# A minibinder for an ArsR-type helix-turn-helix protein

The target is the HTH arsR-type domain-containing protein from Planctomycetes bacterium DG_58.

Target sequence: MKAEQVREVADVCRMLADPTRASIVAILSKGPKSVGMLCGELKLPQPTTSHHLALLRMTGVVRRQRKGKQMFYSLSREKLTPVKKFLAKLK

Starting binder: MAEEILRRIRGFSPALAEQGERLLRRQGEFSRDTVEALLEVAMFDFRRRGRPEEARKARELLEEVKRWPQ

Here is the predicted structure of the unmutated complex.
Amino acid sequence: MKAEQVREVADVCRMLADPTRASIVAILSKGPKSVGMLCGELKLPQPTTSHHLALLRMTGVVRRQRKGKQMFYSLSREKLTPVKKFLAKLK
Amino acid sequence: MAEEILRRIRGFSPALAEQGERLLRRQGEFSRDTVEALLEVAMFDFRRRGRPEEARKARELLEEVKRWPQ
Repeated sequence: MKAEQVREVADVCRMLADPTRASIVAILSKGPKSVGMLCGELKLPQPTTSHHLALLRMTGVVRRQRKGKQMFYSLSREKLTPVKKFLAKLK
Repeated sequence: MAEEILRRIRGFSPALAEQGERLLRRQGEFSRDTVEALLEVAMFDFRRRGRPEEARKARELLEEVKRWPQ
């Protein structure tokens, strides 16, 4: 396995090591959500939720798109592919 | 524009500029959303570390970036 691939896996795992960020990814796997929807499902204040979303956006795991007056968040599934492939190879 | 943003950041935080350069290399380009996220995280981190002047400069740059056409 190439060193760059191992680093990519490690970076994604580091991002998902937080239960709140893992929950955000799980929620977004079902489709795009606004910050209000995420706050409601997580039962967290918007400032806290927005901070975790910024961390996920900075690494590219989550993207943000404006739809009218609201921001919607979705997964960049291509960023998760290295981790999925890594796990699929484990016996 | 990526170069201008990184130069502005280096003026108040060389470490943050290095972080931004690493993101640019990994992604190949510096989208507005990535820049905004970097500055949002930096504002939080600077305040937590007791660096309010750097947090203020990050916030000011963030507000400028939101007004750019790109």

All structures and binding effects here come from computation, and none from measurement.

## The target's M58 and charged side chains

With Q27->F/A37->I, the binder is predicted to hold the target far more loosely. In the template, meaning the best design so far, Q27 hydrogen-bonds to the backbone of target M58, and A37 nestles against target A54, R57 and M58. The mutant has no reliable docked position. Phenylalanine cannot make that hydrogen bond, and isoleucine may crowd the alanine's spot, but either swap could be responsible.

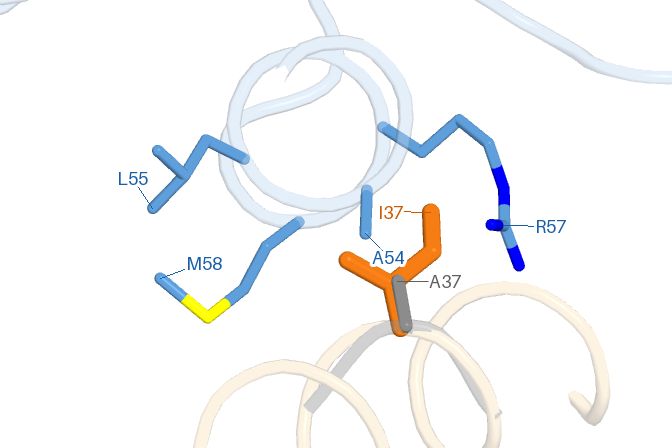
A37->I near target A54, L55, R57 and M58, with the mutant overlaid on the template's pose (old side chain gray, new one orange, target residues blue). Here and below, any dashes link polar atoms that lie close in one sampled model; the discussion ignores those that don't recur across predictions.

With R26->F/E36->H/F44->Y introduced, predicted affinity falls sharply. In the template, binder R26 forms a salt bridge with target D11, binder E36 forms one with target R64, and binder F44 rests on target H51. The mutant finds no convincing placement. Removing the charged partners is a plausible cause, though the swaps cannot be judged separately.

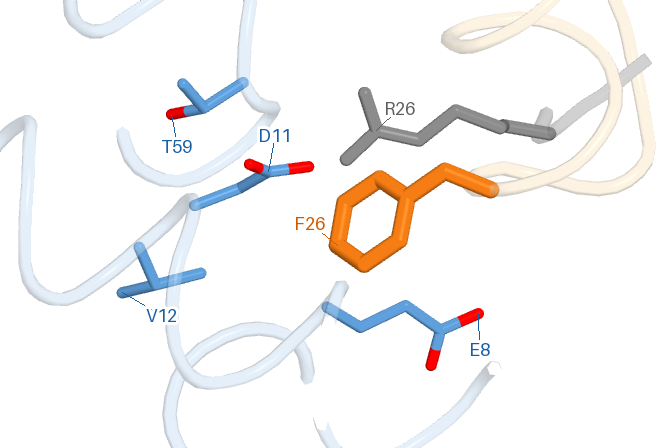
R26->F with target E8, D11, V12 and T59.

If the binder takes on E36->Y/E40->N, its engagement with the target will likely be severely impaired. These glutamates lie a turn apart on binder helix 3, pairing with target R64 and R57 respectively. With both neutralized, no trustworthy complex emerges, which suggests that the arginines need negative charge opposite them.

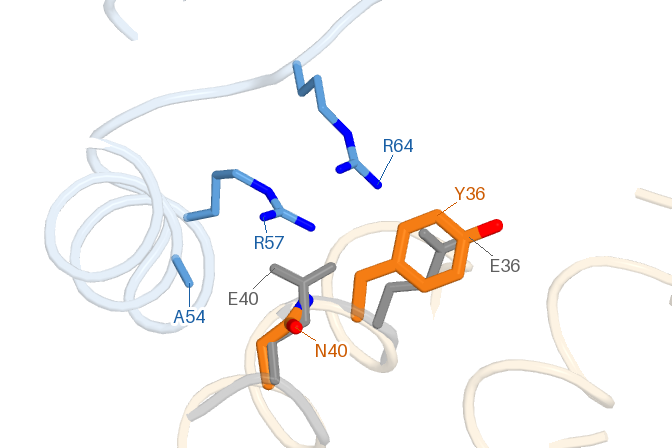
E36->Y/E40->N near target A54, R57 and R64, with the mutant overlaid on the template's pose.

## The target's M58–G60 backbone, H51 and D11

As for T34->Q/A55->L, this mutant is predicted to bind more tightly, and it becomes the template. Binder T34 only grazes target M58, whereas the longer glutamine hydrogen-bonds to the M58 backbone and lies against target G60. Binder Q27 moves its own hydrogen bond to the backbone of target T59. Binder position 55 makes no lasting contact before or after. The glutamine is the more visible explanation, but the leucine could help by stabilizing helix 4.

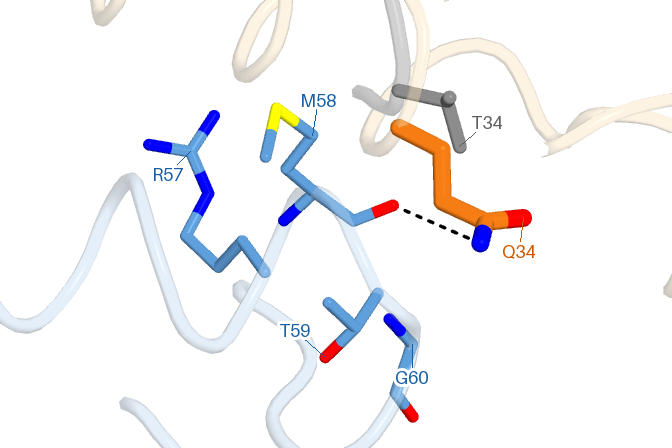
T34->Q with target R57, M58, T59 and G60.

With F44->Y introduced, computed affinity holds about steady, and the template stays. Both rings rest on target H51, and the added hydroxyl finds no new partner.

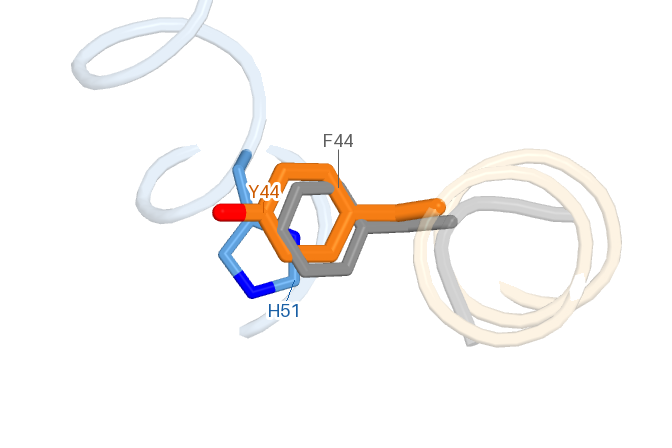
F44->Y with target H51.

If the binder takes on Q19->I/R26->H, its engagement will likely be preserved, without earning a new template. Binder Q19 just brushes target M58, while R26 pairs with target D11 but also sits near the positive target R7. Neither replacement keeps a regular contact. Relief from repulsion may offset the lost salt bridge. Losing that bridge therefore seems insufficient to explain the earlier collapse of the mutant carrying R26->F.

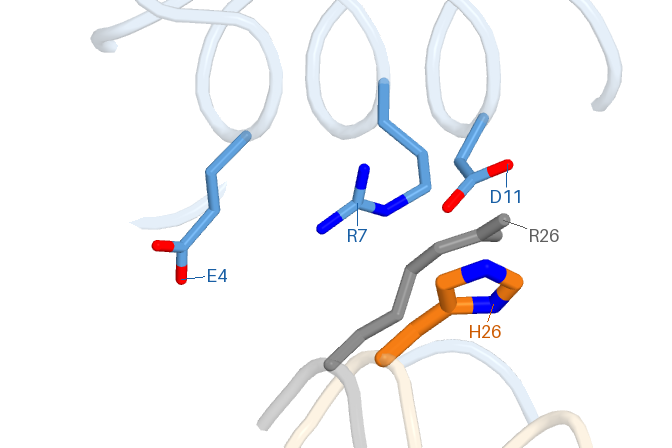
R26->H with target E4, R7 and D11.

## The binder's helices around target R57 and M58

With D33->N/A37->G, the model predicts looser binding. Binder D33 forms salt bridges with target R57 and R64. Asparagine gives these up, though it hydrogen-bonds to R57 and to the backbone of target V62 and R64, and lies against R57 and R63. Glycine retains only a trace of the alanine's packing on target A54, R57 and M58. New contacts elsewhere, including a bridge from binder E36 to target R57, do not compensate. Lost charge, lost packing and glycine's tendency to weaken helices could each contribute.

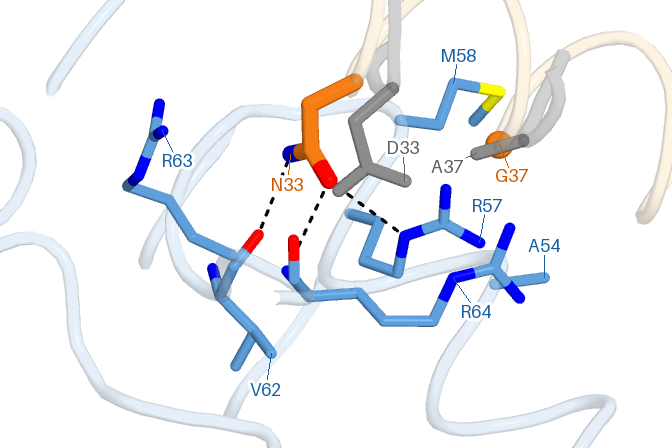
D33->N/A37->G with target A54, R57, M58, V62, R63 and R64.

With L23->Q/A37->V introduced, predicted affinity drops steeply. Binder L23 and A37 both pack against target M58 in the template, and the mutant cannot be docked with confidence. Glutamine puts a polar group on a greasy surface, while valine adds a branch in close quarters. Every departure from A37 so far has fared badly, though always alongside another swap.

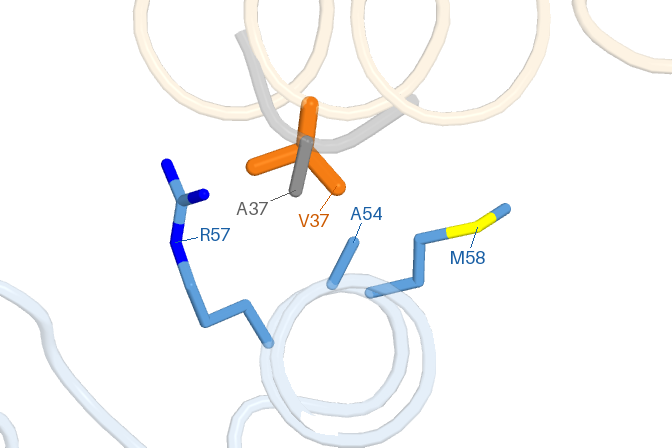
A37->V with target A54, R57 and M58.

If the binder takes on I9->M, its engagement will likely be enhanced, and the swap is carried forward. Neither side chain at this helix 1 position has a persistent target contact, and binder V41 even loses its packing on target M58. The contacts do not explain the gain, which might arise within the binder's own fold.

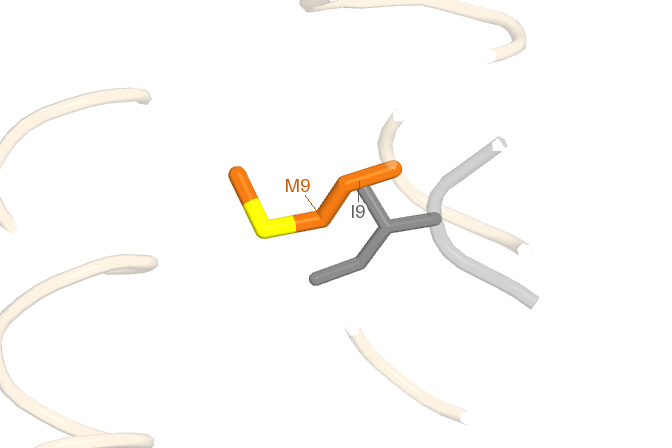
I9->M, with no target residue close enough to draw.

Turning to L16->A/Q34->N, the mutant is predicted to bind more loosely. Binder L16 has only a glancing contact with target M58, and alanine has none to speak of. Asparagine, one carbon shorter than glutamine, bonds to the backbone of target R57 in place of M58 and no longer lies against G60. Reach may matter at position 34, although trimming L16 could also carry a cost.

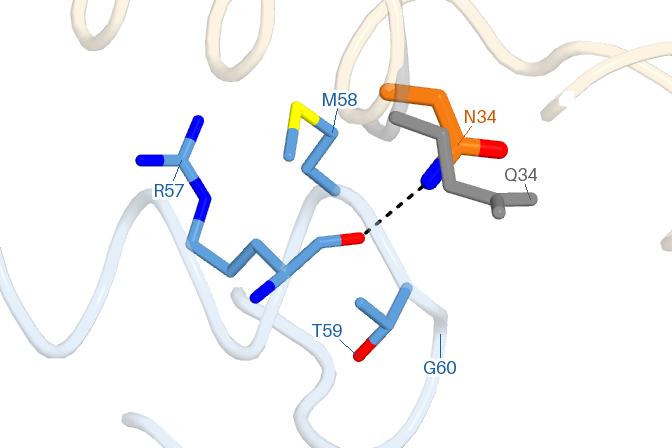
Q34->N with target R57, M58, T59 and G60.

With E40->V introduced, computed affinity falls a long way. In the template, binder E40 bridges to both target R57 and R64, while valine offers only packing on target A54. Because this swap comes alone, it clearly ties the loss to position 40. The likely reason is the missing negative charge, which also fits the earlier mutant containing E40->N.

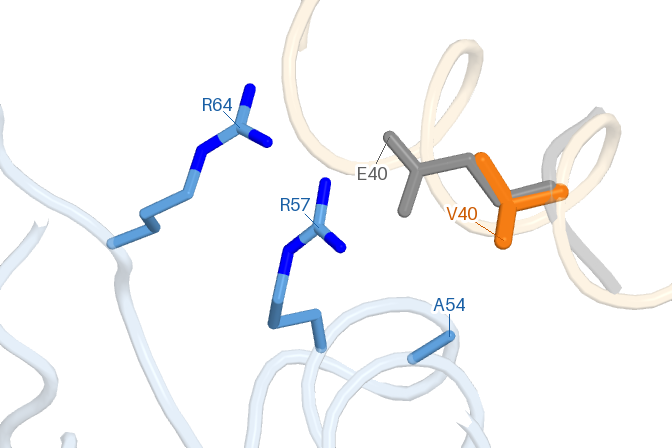
E40->V with target A54, R57 and R64.

## The interface rim and the target's H51–L55 patch

If the binder takes on I5->V/R22->N, its engagement will likely improve, and this mutant becomes the template. Neither position has a sustained target contact before or after. Binder R26 newly packs against target R7, but this hardly accounts for the result, and neither swap can be singled out.

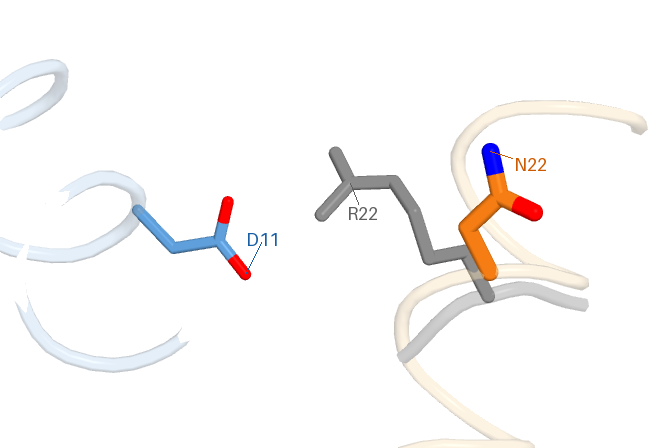
R22->N with target D11.

With Q27->R, the binder is predicted to hold the target more loosely. Binder Q27 hydrogen-bonds to the backbone of target T59. Arginine loses that bond and brings its positive charge close to target K79, so a favorable contact appears to be traded for repulsion.

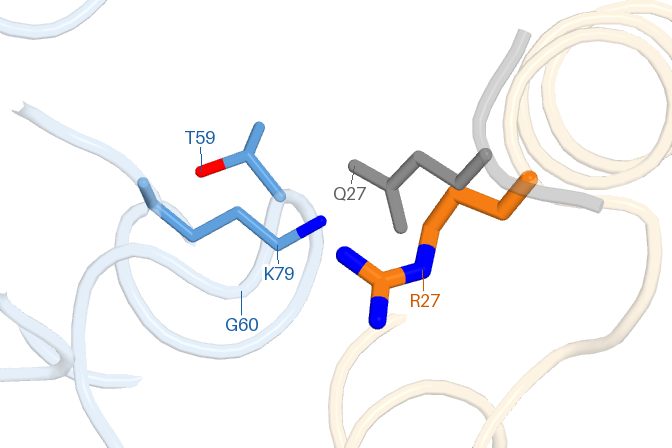
Q27->R with target T59, G60 and K79.

With V41->T introduced, predicted affinity plunges. Binder V41 packs against target A54 and L55, whereas threonine makes only faint contact with these and with target H51 and M58. Binder D33 also loses its packing on target R64. Threonine has nearly the shape of valine, with a hydroxyl replacing a methyl, so the patch seems to need a nonpolar partner as well as one that fits.

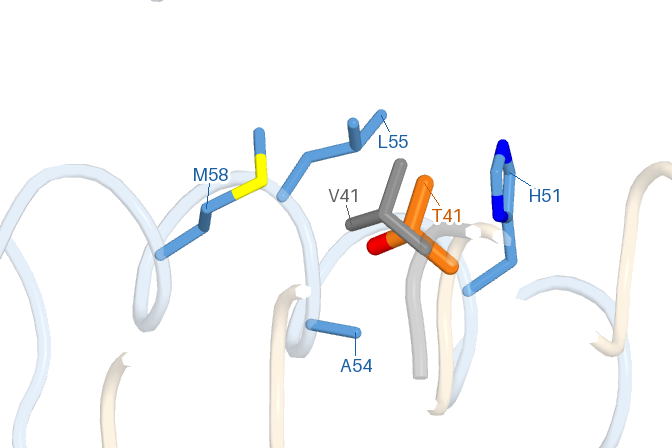
V41->T with target H51, A54, L55 and M58.

If the binder takes on N22->R/F44->Y, its engagement will likely be about the same, so the template is retained. The restored arginine, like the asparagine, finds no regular partner on the target. Tyrosine takes over the phenylalanine's contact with target H51.

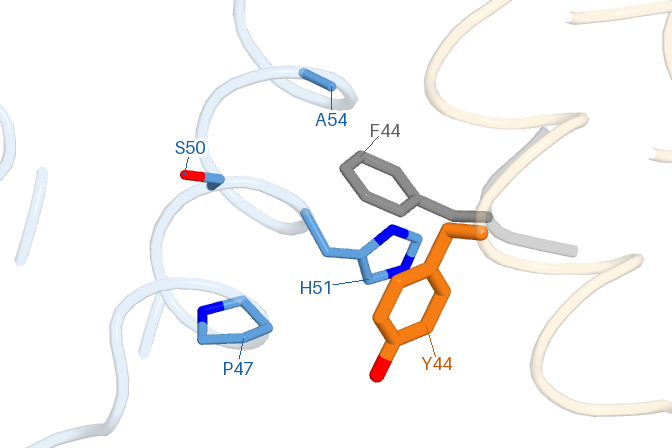
F44->Y with target P47, S50, H51 and A54.

As for F44->Y alone on this template, the mutant is predicted to bind much as the template does and is not kept. Either ring again lies on target H51. This suggests that the preceding pair was not hiding a sizable gain and loss that cancelled.

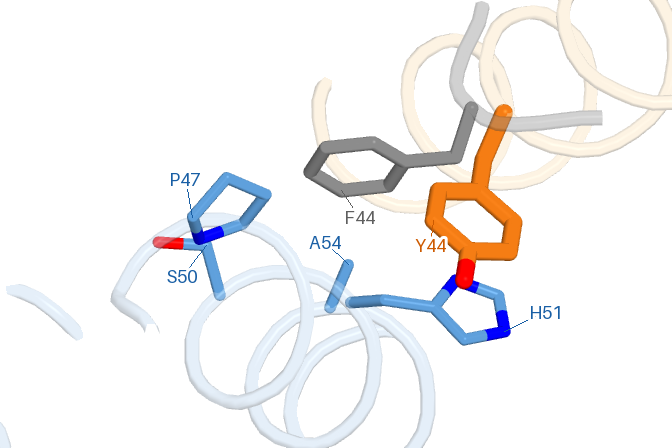
F44->Y with target P47, S50, H51 and A54.

## The surroundings of target M58 and D11

With L16->M/Q34->Y introduced, computed affinity declines sharply. Methionine packs on target M58, which binder L16 only skims. Tyrosine, however, loses the glutamine's bond to the M58 backbone and its contact with target G60, scarcely reaching R57 and M58. Binder Q27 also loses its bond to target T59. A bulky ring probably disrupts this backbone-binding arrangement, though the methionine's share is unknown.

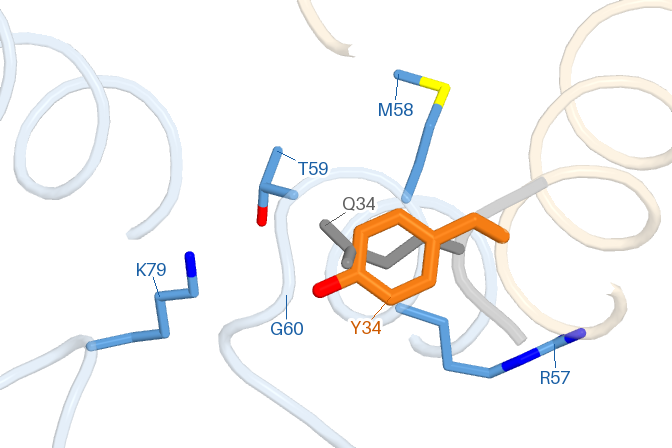
Q34->Y with target R57, M58, T59, G60 and K79.

If the binder takes on Q19->M/L38->M, its engagement will likely be impaired. Binder M19 packs on target M58 where glutamine made only slight contact, and binder M38 touches M58 as leucine did. The contacts leave the decline unexplained. Flexible methionines may cost more to hold in place, and extra contact with M58 evidently does not guarantee a better prediction.

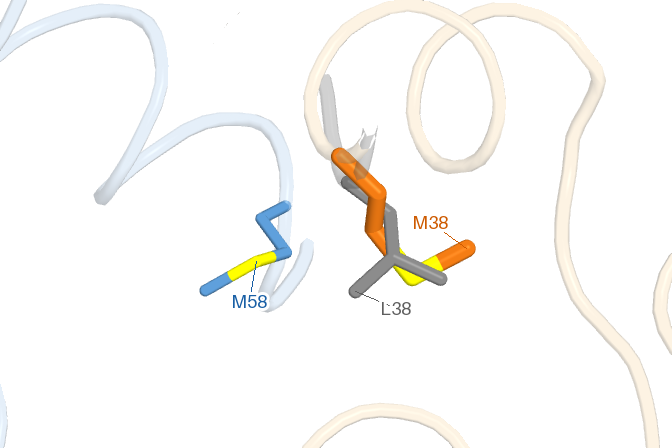
L38->M with target M58.

With N22->R/F30->L/F44->Y, the binder is predicted to bind more tightly, and this mutant becomes the template. Binder R22 now forms a salt bridge with target D11, and Y44 keeps the contact with target H51. Binder L23 gains packing on target T59, while R26 loses its packing on target R7. Since N22->R/F44->Y alone changed little, F30->L makes the difference in this background. Position 30 lies in a loop and has no stable target contact either way, so leucine may act indirectly, by letting helix 2 settle differently.

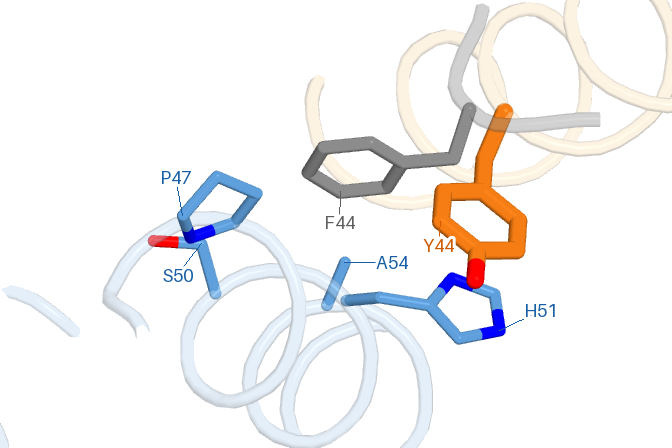
F44->Y with target P47, S50, H51 and A54.

## The whole interface

This last template is the best design overall. It carries I5->V/I9->M/F30->L/T34->Q/F44->Y/A55->L, with position 22 back at its original arginine. It is predicted to bind far better than the starting binder, through a confidently modelled interface.

Final binder: MAEEVLRRMRGFSPALAEQGERLLRRQGELSRDQVEALLEVAMYDFRRRGRPEELRKARELLEEVKRWPQ

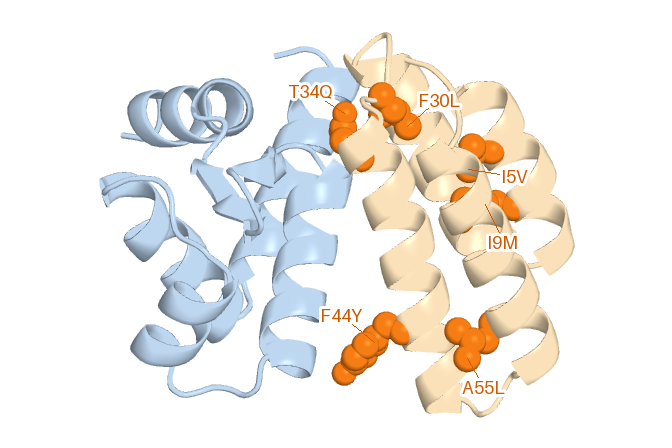
The whole final complex, with the target pale blue, the binder pale orange and side chains that differ from the start as orange spheres.

The predictions favor a close nonpolar fit over target A54, L55 and M58, supplied by binder L23, A37, L38 and V41. Keep position 41 hydrophobic, since even threonine is costly. Alanine looks safest at 37, although its replacements were never tested alone. At 44, phenylalanine and tyrosine serve equally against target H51.

Opposite target R57 and R64, the predictions favor acidic side chains at binder 33, 36 and 40, with the firmest evidence for E40. Along the target's M58–G60 backbone, they favor glutamines at binder 27 and 34. Avoid positive charge at 27, near target K79, and be wary of a shorter amide or a bulky ring at 34. Binder R22 and R26 both pair with target D11 in the final model, but that edge appears more forgiving.

Added methionines around target M58 come with no predicted benefit. Positions away from the target do deserve attention, since M9 and L30 improve the prediction without any lasting contact of their own.